# Sequence edits in a minibinder designed against ribonuclease H

The target was ribonuclease H from Caenorhabditis brenneri, or possibly one domain of that protein. The site lay across helices and neighbouring strands and loops, where nonpolar side chains sat among acidic and basic ones.

Target sequence: MSRRRRPSYIKTLRIYTDGCALRNGQPGAKGGWAIVFEDNNEFENDSDWCTTCPQTNNCFELMAVIEALRNALRRGGVYHVIIVTDSKYVISALTEWIHKWKSNNWLNCKGKPVMNRELIETIDSMTQNMIRRGGSVKYEHVNGHSGNRWNDMADAMAKEAAAQNPIYDDSDDEY

Starting binder, 66 residues: RRRRRRRRRALWHAALLLLRAARQGRSTSPPFAGFTPDELLPAFIDALINFEPDDDEYRAFVRAIQ

Predicted starting complex, target first:
């Protein structure tokens, strides 16, 4: 009887993601995203703004997930990734609604194109990439402002990045 | 550093514009010329994950998406 060693255990990587838009839904909205790695020395926390996408909470929530997955996938990384977020939109879109959208050509219940389709498809493709490597991507909800230190840190970092967003500045370039 | 973040934001912006253009049936420029929409997303994802351009590669990529 051939003895096969059990597969090596794949490390679990818990990543707290947050995105926000200051003045969301109003003129002058500007967003930022953040990712925070739970008790991990291999990865650096990160945050940034973006001027070229819709300045909405949901857009920046999805951008945070993309950046989390990008970090996990670089250099051939293989992990059981757990995205921890207080965004019910992220969780519903990526674990539930996406299955219907793939089957109905990405139309919402009003027959209009799904918002943020390209970001959601990007996340799905990165998820499939991790699965093909032998890893996984799962989502976990955390209540906002619940005292979880990593979620609080991601929230603060995303808000700081949003505050630095230059989208309405006069577009002076860096020197 | 700050230069890497600026290049990441530009790459991210460029990639989203390219994906949007491909879905609207517009022509794409190198490096994505000749890709079908179904091929384009995986190629974009590989670039997003692995591509760390130097200044010349960055300029070429930005031009390709204009």
């Amino acid at each position: 009887m051939s003895r096969r060693r059990r597969p090596s255990y794949i490390k679990t990587l818990r990543i707290y993601t947050d995105g926000c838009a200051l003045r969301n839904g109003q003129p002058g909205a500007k967003g930022g995203w953040a990712i925070v790695f739970e008790d991990n020395n291999e990865f650096e926390n990160d945050s940034d703004w973006c001027t070229t996408c819709p300045q909405t909470n949901n857009c920046f929530e999805l951008m945070a997930v993309i950046e989390a997955l990008r970090n996990a996938l670089r250099r051939g990384g293989v992990y059981h990734v757990i995205i921890v977020t207080d965004s019910k939109y992220v969780i519903s879109a990526l674990t539930e609604w996406i299955h219907k959208w793939k089957s109905n050509n990405w139309l919402n219940c009003k027959g209009k194109p799904v918002m943020n389709r390209e970001l959601i498809e990007t996340i799905d493709s990165m998820t499939q990439n991790m699965i093909r490597r032998g890893g996984s991507v799962k989502y976990e909800h955390v209540n906002g402002h619940s005292g979880n230190r990593w979620n609080d840190m991601a929230d603060a970092m995303a808000k700081e990045a949003a505050a630095q967003n230059p989208i309405y500045d006069d577009s002076d370039d860096e020197y | 550093r700050r230069r890497r973040r600026r290049r990441r934001r530009a790459l991210w912006h460029a990639a989203l514009l390219l994906l949007r253009a491909a879905r609207q049936g517009r022509s794409t420029s190198p490096p994505f010329a000749g890709f079908t929409p179904d091929e384009l997303l995986p190629a974009f994802i590989d670039a997003l994950i692995n591509f760390e351009p130097d200044d010349d590669e960055y300029r070429a990529f930005v031009r390709a998406i204009q």

Computation, rather than experiment, supplied all structures and all judgements of whether an edit strengthened binding, weakened it or left it alone.

In the starting model, the binder's first helix ran from the target's acidic Asp46 and Asp48, past its nonpolar Ile66 and Leu119, to its Arg117 and Glu121. The second helix extended from target Glu121 and Thr122 to target Arg70, Leu73 and Arg74. Each candidate was made from, and compared with, the best binder so far, called the parent sequence.

## Arginine 23 to glutamate, leucine 41 to arginine and proline 42 to tyrosine

This candidate was predicted to impair binding. In the parent sequence, Arg23 of the first helix lay against target Arg117 and formed a salt bridge with target Glu121. In the second helix, Leu41 rested on that same glutamate and Pro42 grazed target Ser125. The candidate could not be placed reliably, so its contacts were unknown. Reversing the charge beside target Glu121 may have contributed, but the edits were not tested separately.

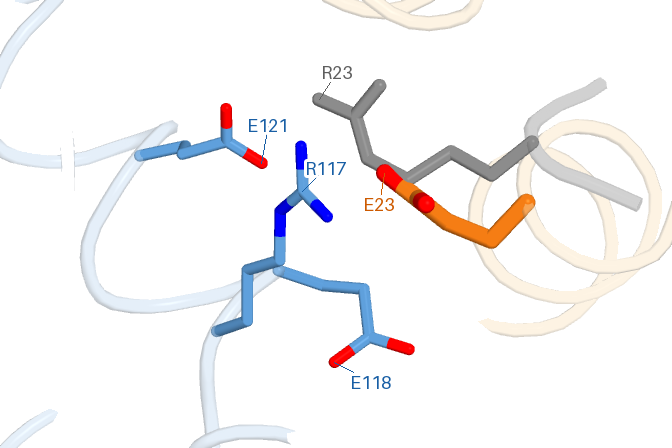
Arginine 23 to glutamate, with the old side chain in gray, the new one in orange and target Arg117, Glu118 and Glu121 in blue. Each close-up shows one of several predicted models, with close polar atoms joined by dashes; only those that persist from model to model count as bonds in the text.

## Leucine 48 to aspartate

Aspartate at position 48 had a negative predicted effect. Leu48, in the second helix, had leaned on target Arg70 and made a backbone hydrogen bond to it. Although aspartate can pair with arginine, no dependable binding arrangement emerged. A short, charged side chain probably replaced the leucine's nonpolar surface poorly.

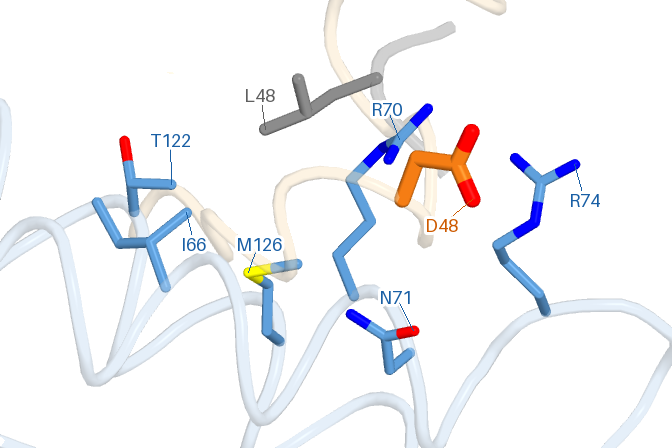
Leucine 48 to aspartate, with the candidate superimposed on the earlier pose, near target Ile66, Arg70, Arg74 and Met126.

## Phenylalanine 35 to tryptophan

The larger ring was predicted to improve binding, and the edit was carried forward. Neither residue at this loop position made lasting contact with the target. Elsewhere, Leu48 lost its backbone hydrogen bond to target Arg70, and Glu52 stopped packing against target Arg74. These contact changes did not explain the gain.

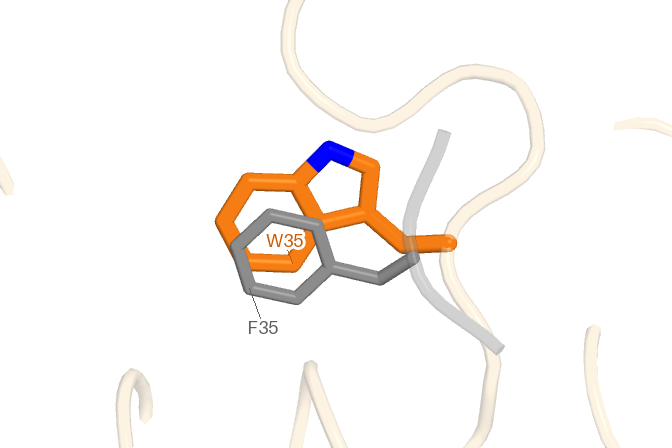
Phenylalanine 35 to tryptophan, with the old binder superimposed on the new pose and no target residue near enough to draw.

## Alanine 15 to glycine and isoleucine 45 to valine

Together, these edits were predicted to boost binding greatly, and both entered the parent sequence. Position 15, in the first helix, had no persistent target contact before or after. In the second helix, Ile45 had touched target Thr122, Ser125 and Met126, whereas Val45 kept only the methionine. Each edit removed a carbon, which may have let the helices settle better against the target or each other. Neither could be credited alone.

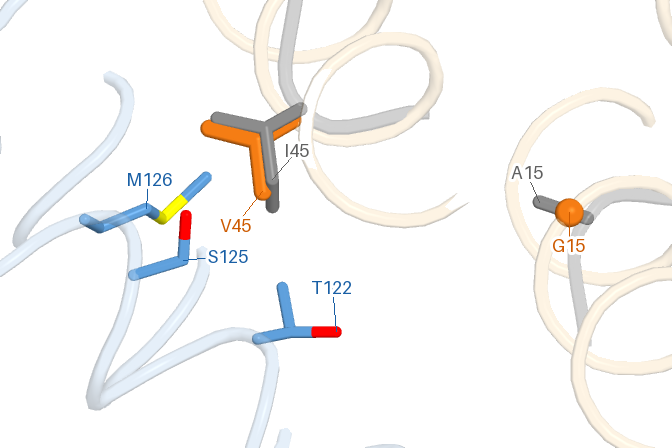
Isoleucine 45 to valine and alanine 15 to glycine, with target Thr122, Ser125 and Met126.

## Leucine 16 to histidine, phenylalanine 44 to threonine and phenylalanine 51 to glutamate

The resulting candidate was expected to be a much weaker binder. Leu16, in the first helix, had packed against target Glu118 and Leu119. His16 kept the glutamate contact and hydrogen-bonded to target Thr122, but lost the leucine. Thr44, in the second helix, gave up a light touch on target Thr122, while loop residue 51 exchanged a glancing contact with target Arg74 for a salt bridge to target Arg70.

Arg23 also gained a salt bridge to target Glu118, but Trp12 lost a hydrogen bond to target Glu67, and Glu52 its salt bridge to target Arg74. The new polar interactions apparently failed to make up for these losses and the removal of large hydrophobic side chains.

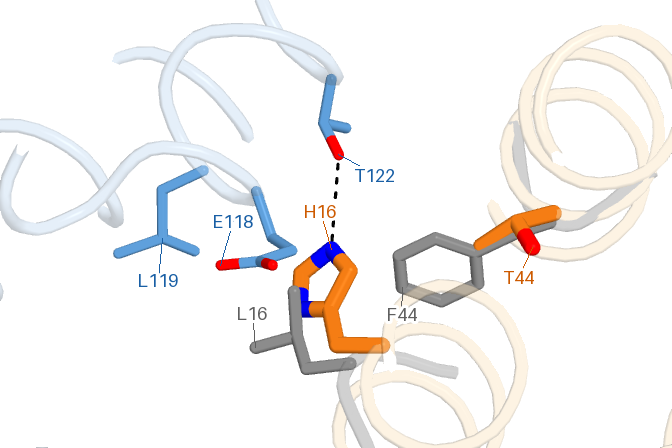
Leucine 16 to histidine and phenylalanine 44 to threonine, with target Glu118, Leu119 and Thr122.

## Leucine 16 to asparagine, valine 45 to leucine and glutamate 52 to asparagine

The predicted effect of this combination was strongly negative. Asn16 hydrogen-bonded to target Thr52 instead of covering target Glu118 and Leu119. Leu45 reached target Ser125 as well as Met126, and Asn52, in a loop, lost the salt bridge to target Arg74. Both polar replacements of Leu16 had thus given up target Leu119, suggesting that this nonpolar contact mattered, although each came with other edits.

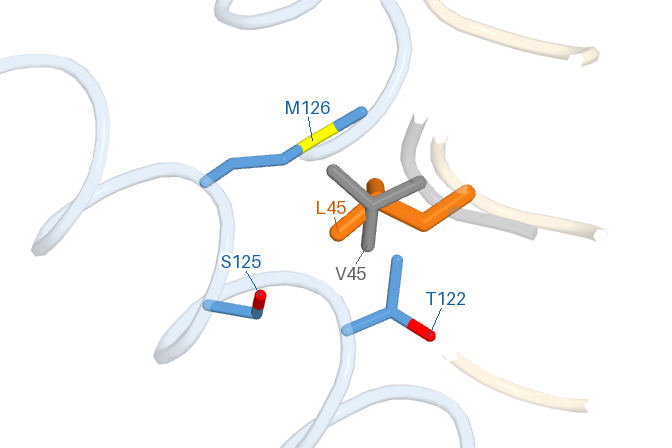
Valine 45 to leucine, beside target Thr122, Ser125 and Met126.

## Isoleucine 49 to glutamine

Glutamine at this second-helix position was predicted to diminish binding. Like Ile49, it lay against target Leu73, and it added a hydrogen bond to target Asn129. Glu52 also gained a salt bridge to target Arg75. An amide must shed water to sit against a leucine, and that cost may have outweighed the added bonds.

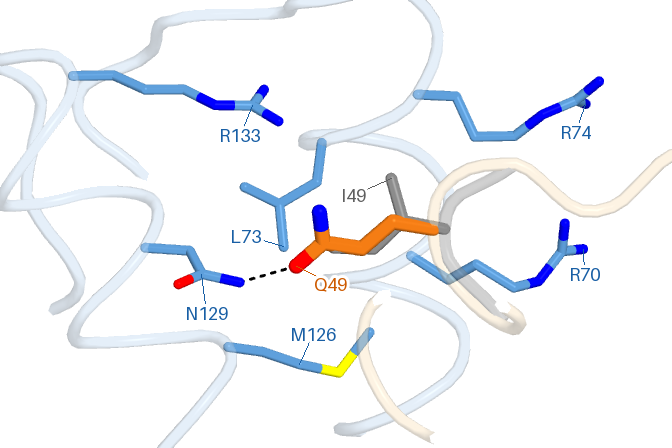
Isoleucine 49 to glutamine, with nearby target residues including Leu73, Met126 and Asn129.

## Arginine 4 to lysine, arginine 9 to tryptophan and phenylalanine 51 to leucine

These edits were predicted to be damaging. In the first helix, Lys4 avoided the like charges of target Arg70 and Arg74, which Arg4 had approached. Arg9 had paired with target Asp48 and rested on target Trp49. Trp9 instead lay against target Met63, Ile66, Glu67 and Leu119, hydrogen-bonding to the glutamate. Leu51 brushed target Arg70 rather than Arg74.

The binder shifted on the target. Arg5 and Arg6 gained salt bridges to target Asp48, and Arg5 took over target Trp33 from Arg8. However, Arg5 lost a hydrogen bond to the backbone of target Ser47, and Arg8 lost its salt bridge to target Asp46. The tryptophan may have drawn the helix away from a more favorable position.

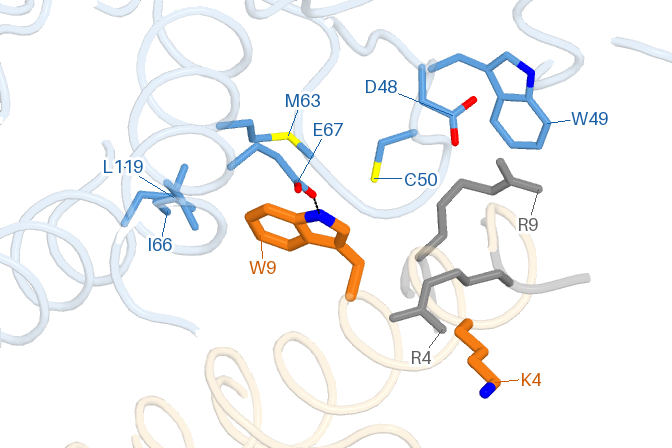
Arginine 9 to tryptophan and arginine 4 to lysine, with target residues including Asp48, Trp49, Ile66 and Glu67.

## Arginine 4 to glutamate, arginine 8 to lysine, arginine 23 to glutamine and valine 45 to tyrosine

This set was predicted to impair binding severely. Arg4 had been near target Arg70 and Arg74, where an acid might seem suitable. Arg8, however, had formed salt bridges with target Asp46, Asp48 and Glu67, Arg23 had paired with target Glu121, and Val45 had fitted against target Met126. No trustworthy pose was found for the candidate, so disrupted charge pairing and crowding by tyrosine remained only possible explanations.

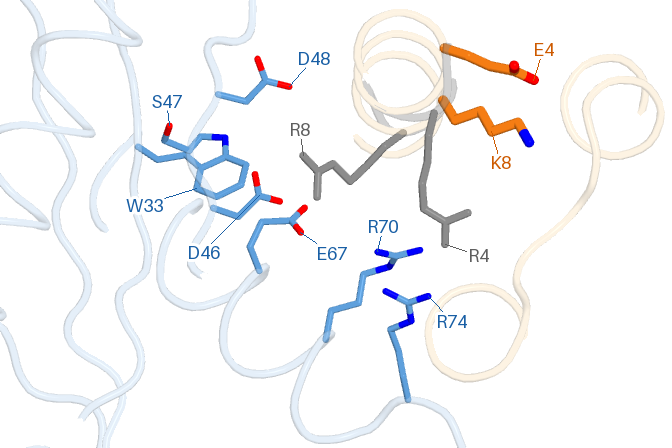
Arginine 8 to lysine and arginine 4 to glutamate, with target residues including Asp46, Asp48, Glu67 and Arg70.

## Tryptophan 12 to methionine, threonine 28 to leucine and proline 37 to alanine

This candidate was expected to be a stronger binder and became the parent sequence. Trp12, in the first helix, had covered target Met63, Ile66, Glu67 and Leu119, with a hydrogen bond to the glutamate. Met12 touched only target Ile66, while Arg20 gained packing against target Glu118. Position 28, in a loop, and position 37, in the second helix, had no stable target contact in either design. The smaller residue 12 may have eased the fit, or the other edits may have helped the fold.

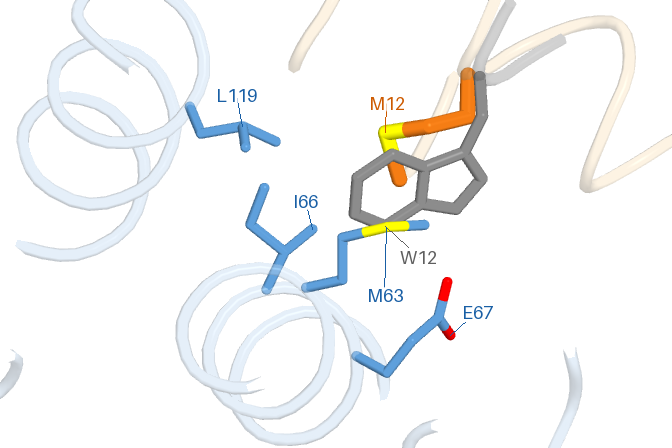
Tryptophan 12 to methionine, with target Met63, Ile66, Glu67 and Leu119.

## Alanine 10 to arginine, methionine 12 to phenylalanine, alanine 21 to arginine and glutamate 52 to aspartate

The predicted effect was positive, and all of these edits were retained. Phe12 kept the contact with target Ile66. Arg10 and Arg21, in the first helix, made no lasting target contact, like the alanines before them, and Asp52 lost the salt bridge to target Arg74. Arg5 gained a salt bridge to target Asp48, while Arg8 lost its own, and packed against target Arg70 instead of Trp33 and Glu67. A rigid nonpolar ring might have suited target Ile66, but the contacts singled out no cause.

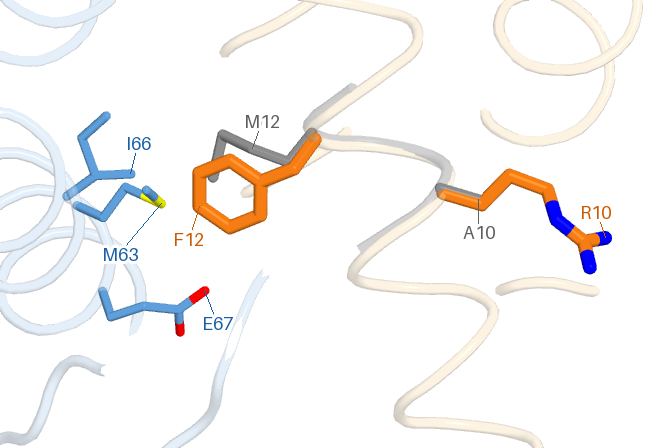
Methionine 12 to phenylalanine and alanine 10 to arginine, with target Met63, Ile66 and Glu67.

## Phenylalanine 12 to arginine and arginine 23 to glutamine

The pair was predicted to diminish binding. Arg12 traded packing against target Ile66 for a salt bridge to target Glu67. Gln23 lay along target Arg117 and Glu118 without the former like-charge repulsion, but offered target Glu121 a hydrogen bond in place of a salt bridge. Phe44 gained packing against target Thr122, and Leu19 lost target Glu118. Uncovering the isoleucine, losing the charge pair at position 23, or both could have been responsible.

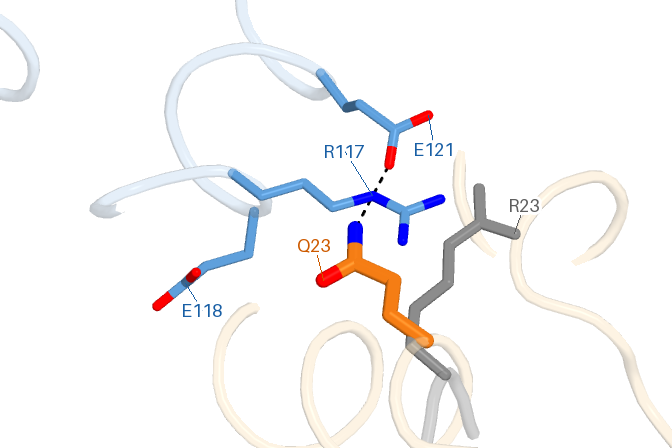
Arginine 23 to glutamine, beside target Arg117, Glu118 and Glu121.

## Arginine 5 to proline and arginine 20 to isoleucine

These first-helix edits were predicted to be highly damaging. Pro5 lost the salt bridges that Arg5 had made with target Asp46 and Asp48, although Arg6 picked up the former. Ile20 still touched target Glu118 but could not pair with its charge. Weaker charge complementarity was a likely cause, and proline, which lacks a backbone amide hydrogen, may also have disturbed the helix.

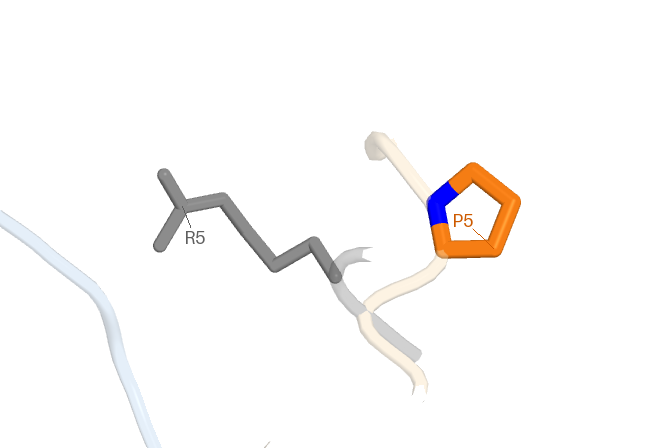
Arginine 5 to proline, with the old binder superimposed on the new pose and no target residue near enough to draw.

## Serine 27 to proline

Proline at position 27 was predicted to be tolerated, with no clear gain, so the parent sequence stood. Neither residue engaged the target steadily, and loops often accommodate proline more readily than helices do.

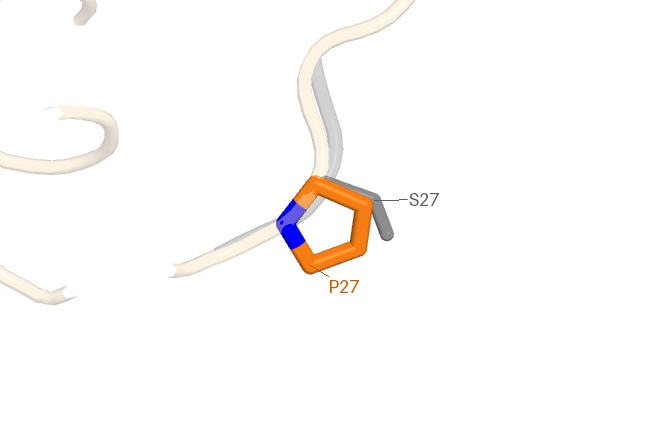
Serine 27 to proline, with no target residue close enough to show.

## Serine 29 to arginine

The predicted effect of this edit was neutral, and it was not kept. Leu48 gained packing against target Arg70, but loop residue 29 had no regular target partner as either serine or arginine, which may explain why the added charge mattered little.

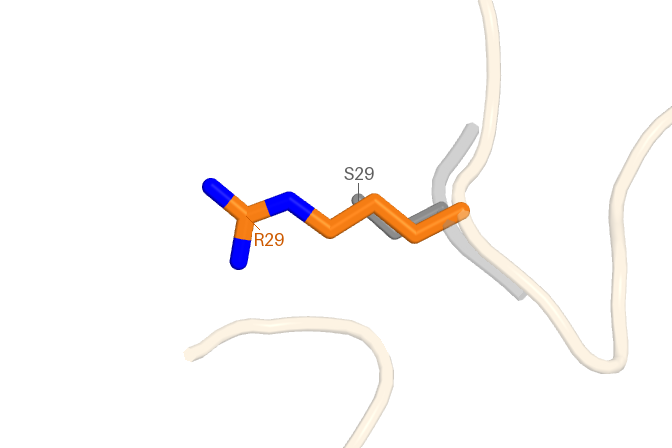
Serine 29 to arginine, with no target residue within drawing distance.

## Isoleucine 49 to valine

Valine was expected to leave binding about the same and was not adopted. Val49 retained target Leu73 and also touched target Arg74, while Phe12 gained contact with target Cys53. Set beside the glutamine result, this suggested that nonpolar character mattered more at position 49 than exact size.

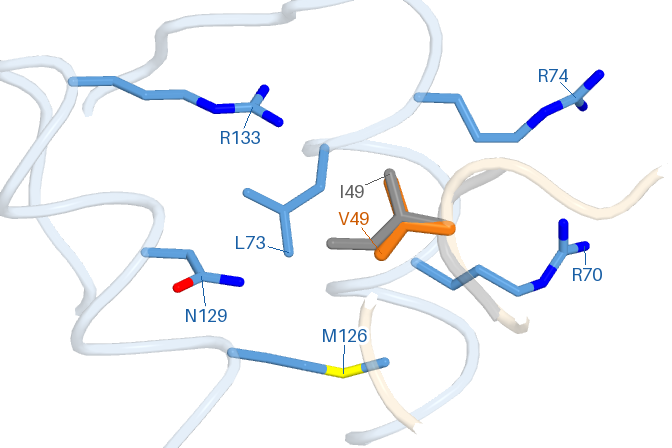
Isoleucine 49 to valine, with nearby target residues including Leu73, Arg74 and Met126.

## The final design and what the target favored

The best design was the candidate that introduced Arg10, Phe12, Arg21 and Asp52, having inherited Gly15, Leu28, Trp35, Ala37 and Val45. It was expected to be a much stronger binder than the starting design, and its interface was modelled with confidence.

Final sequence: RRRRRRRRRRLFHAGLLLLRRARQGRSLSPPFAGWTADELLPAFVDALINFDPDDDEYRAFVRAIQ

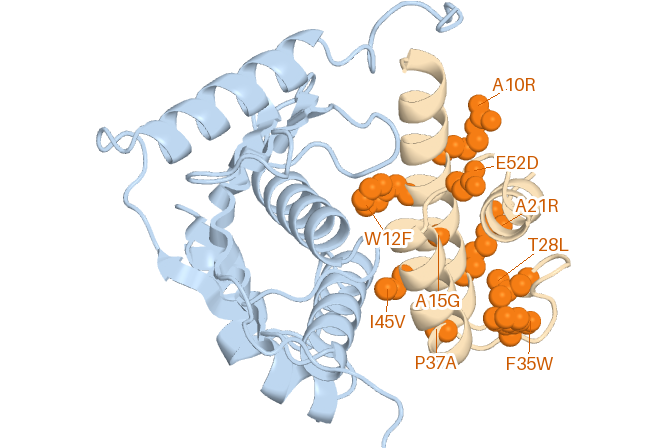
The whole final complex, with the target in pale blue, the binder in pale orange and side chains that differ from the start as orange spheres.

The predictions favored a first helix with arginines facing the target's acids on either side of a nonpolar centre. Arg5, Arg8 and Arg9 between them engaged target Asp46, Asp48 and Glu67, while Arg20 and Arg23 paired with target Glu118 and Glu121. In the centre, the preference was for a hydrophobic residue 12, ultimately phenylalanine, against target Ile66, and for Leu16 against target Leu119. His13 on target Thr52 and Leu19 on target Glu118 completed this face but were never varied.

On the second helix, the predictions favored aliphatic side chains: Leu41 against target Glu121, Thr122 and Ser125, a compact Val45 and Leu48 against target Met126, and isoleucine or valine at position 49 against target Leu73.

Single edits argued against aspartate at position 48 and glutamine at position 49. Combined edits argued less directly against polar residues at positions 12 and 16, bulk at position 45, proline in the first helix and removal of the salt-bridging arginines. New hydrogen bonds or salt bridges did not reliably raise predicted binding, whereas Trp35 showed that a residue without steady target contact could.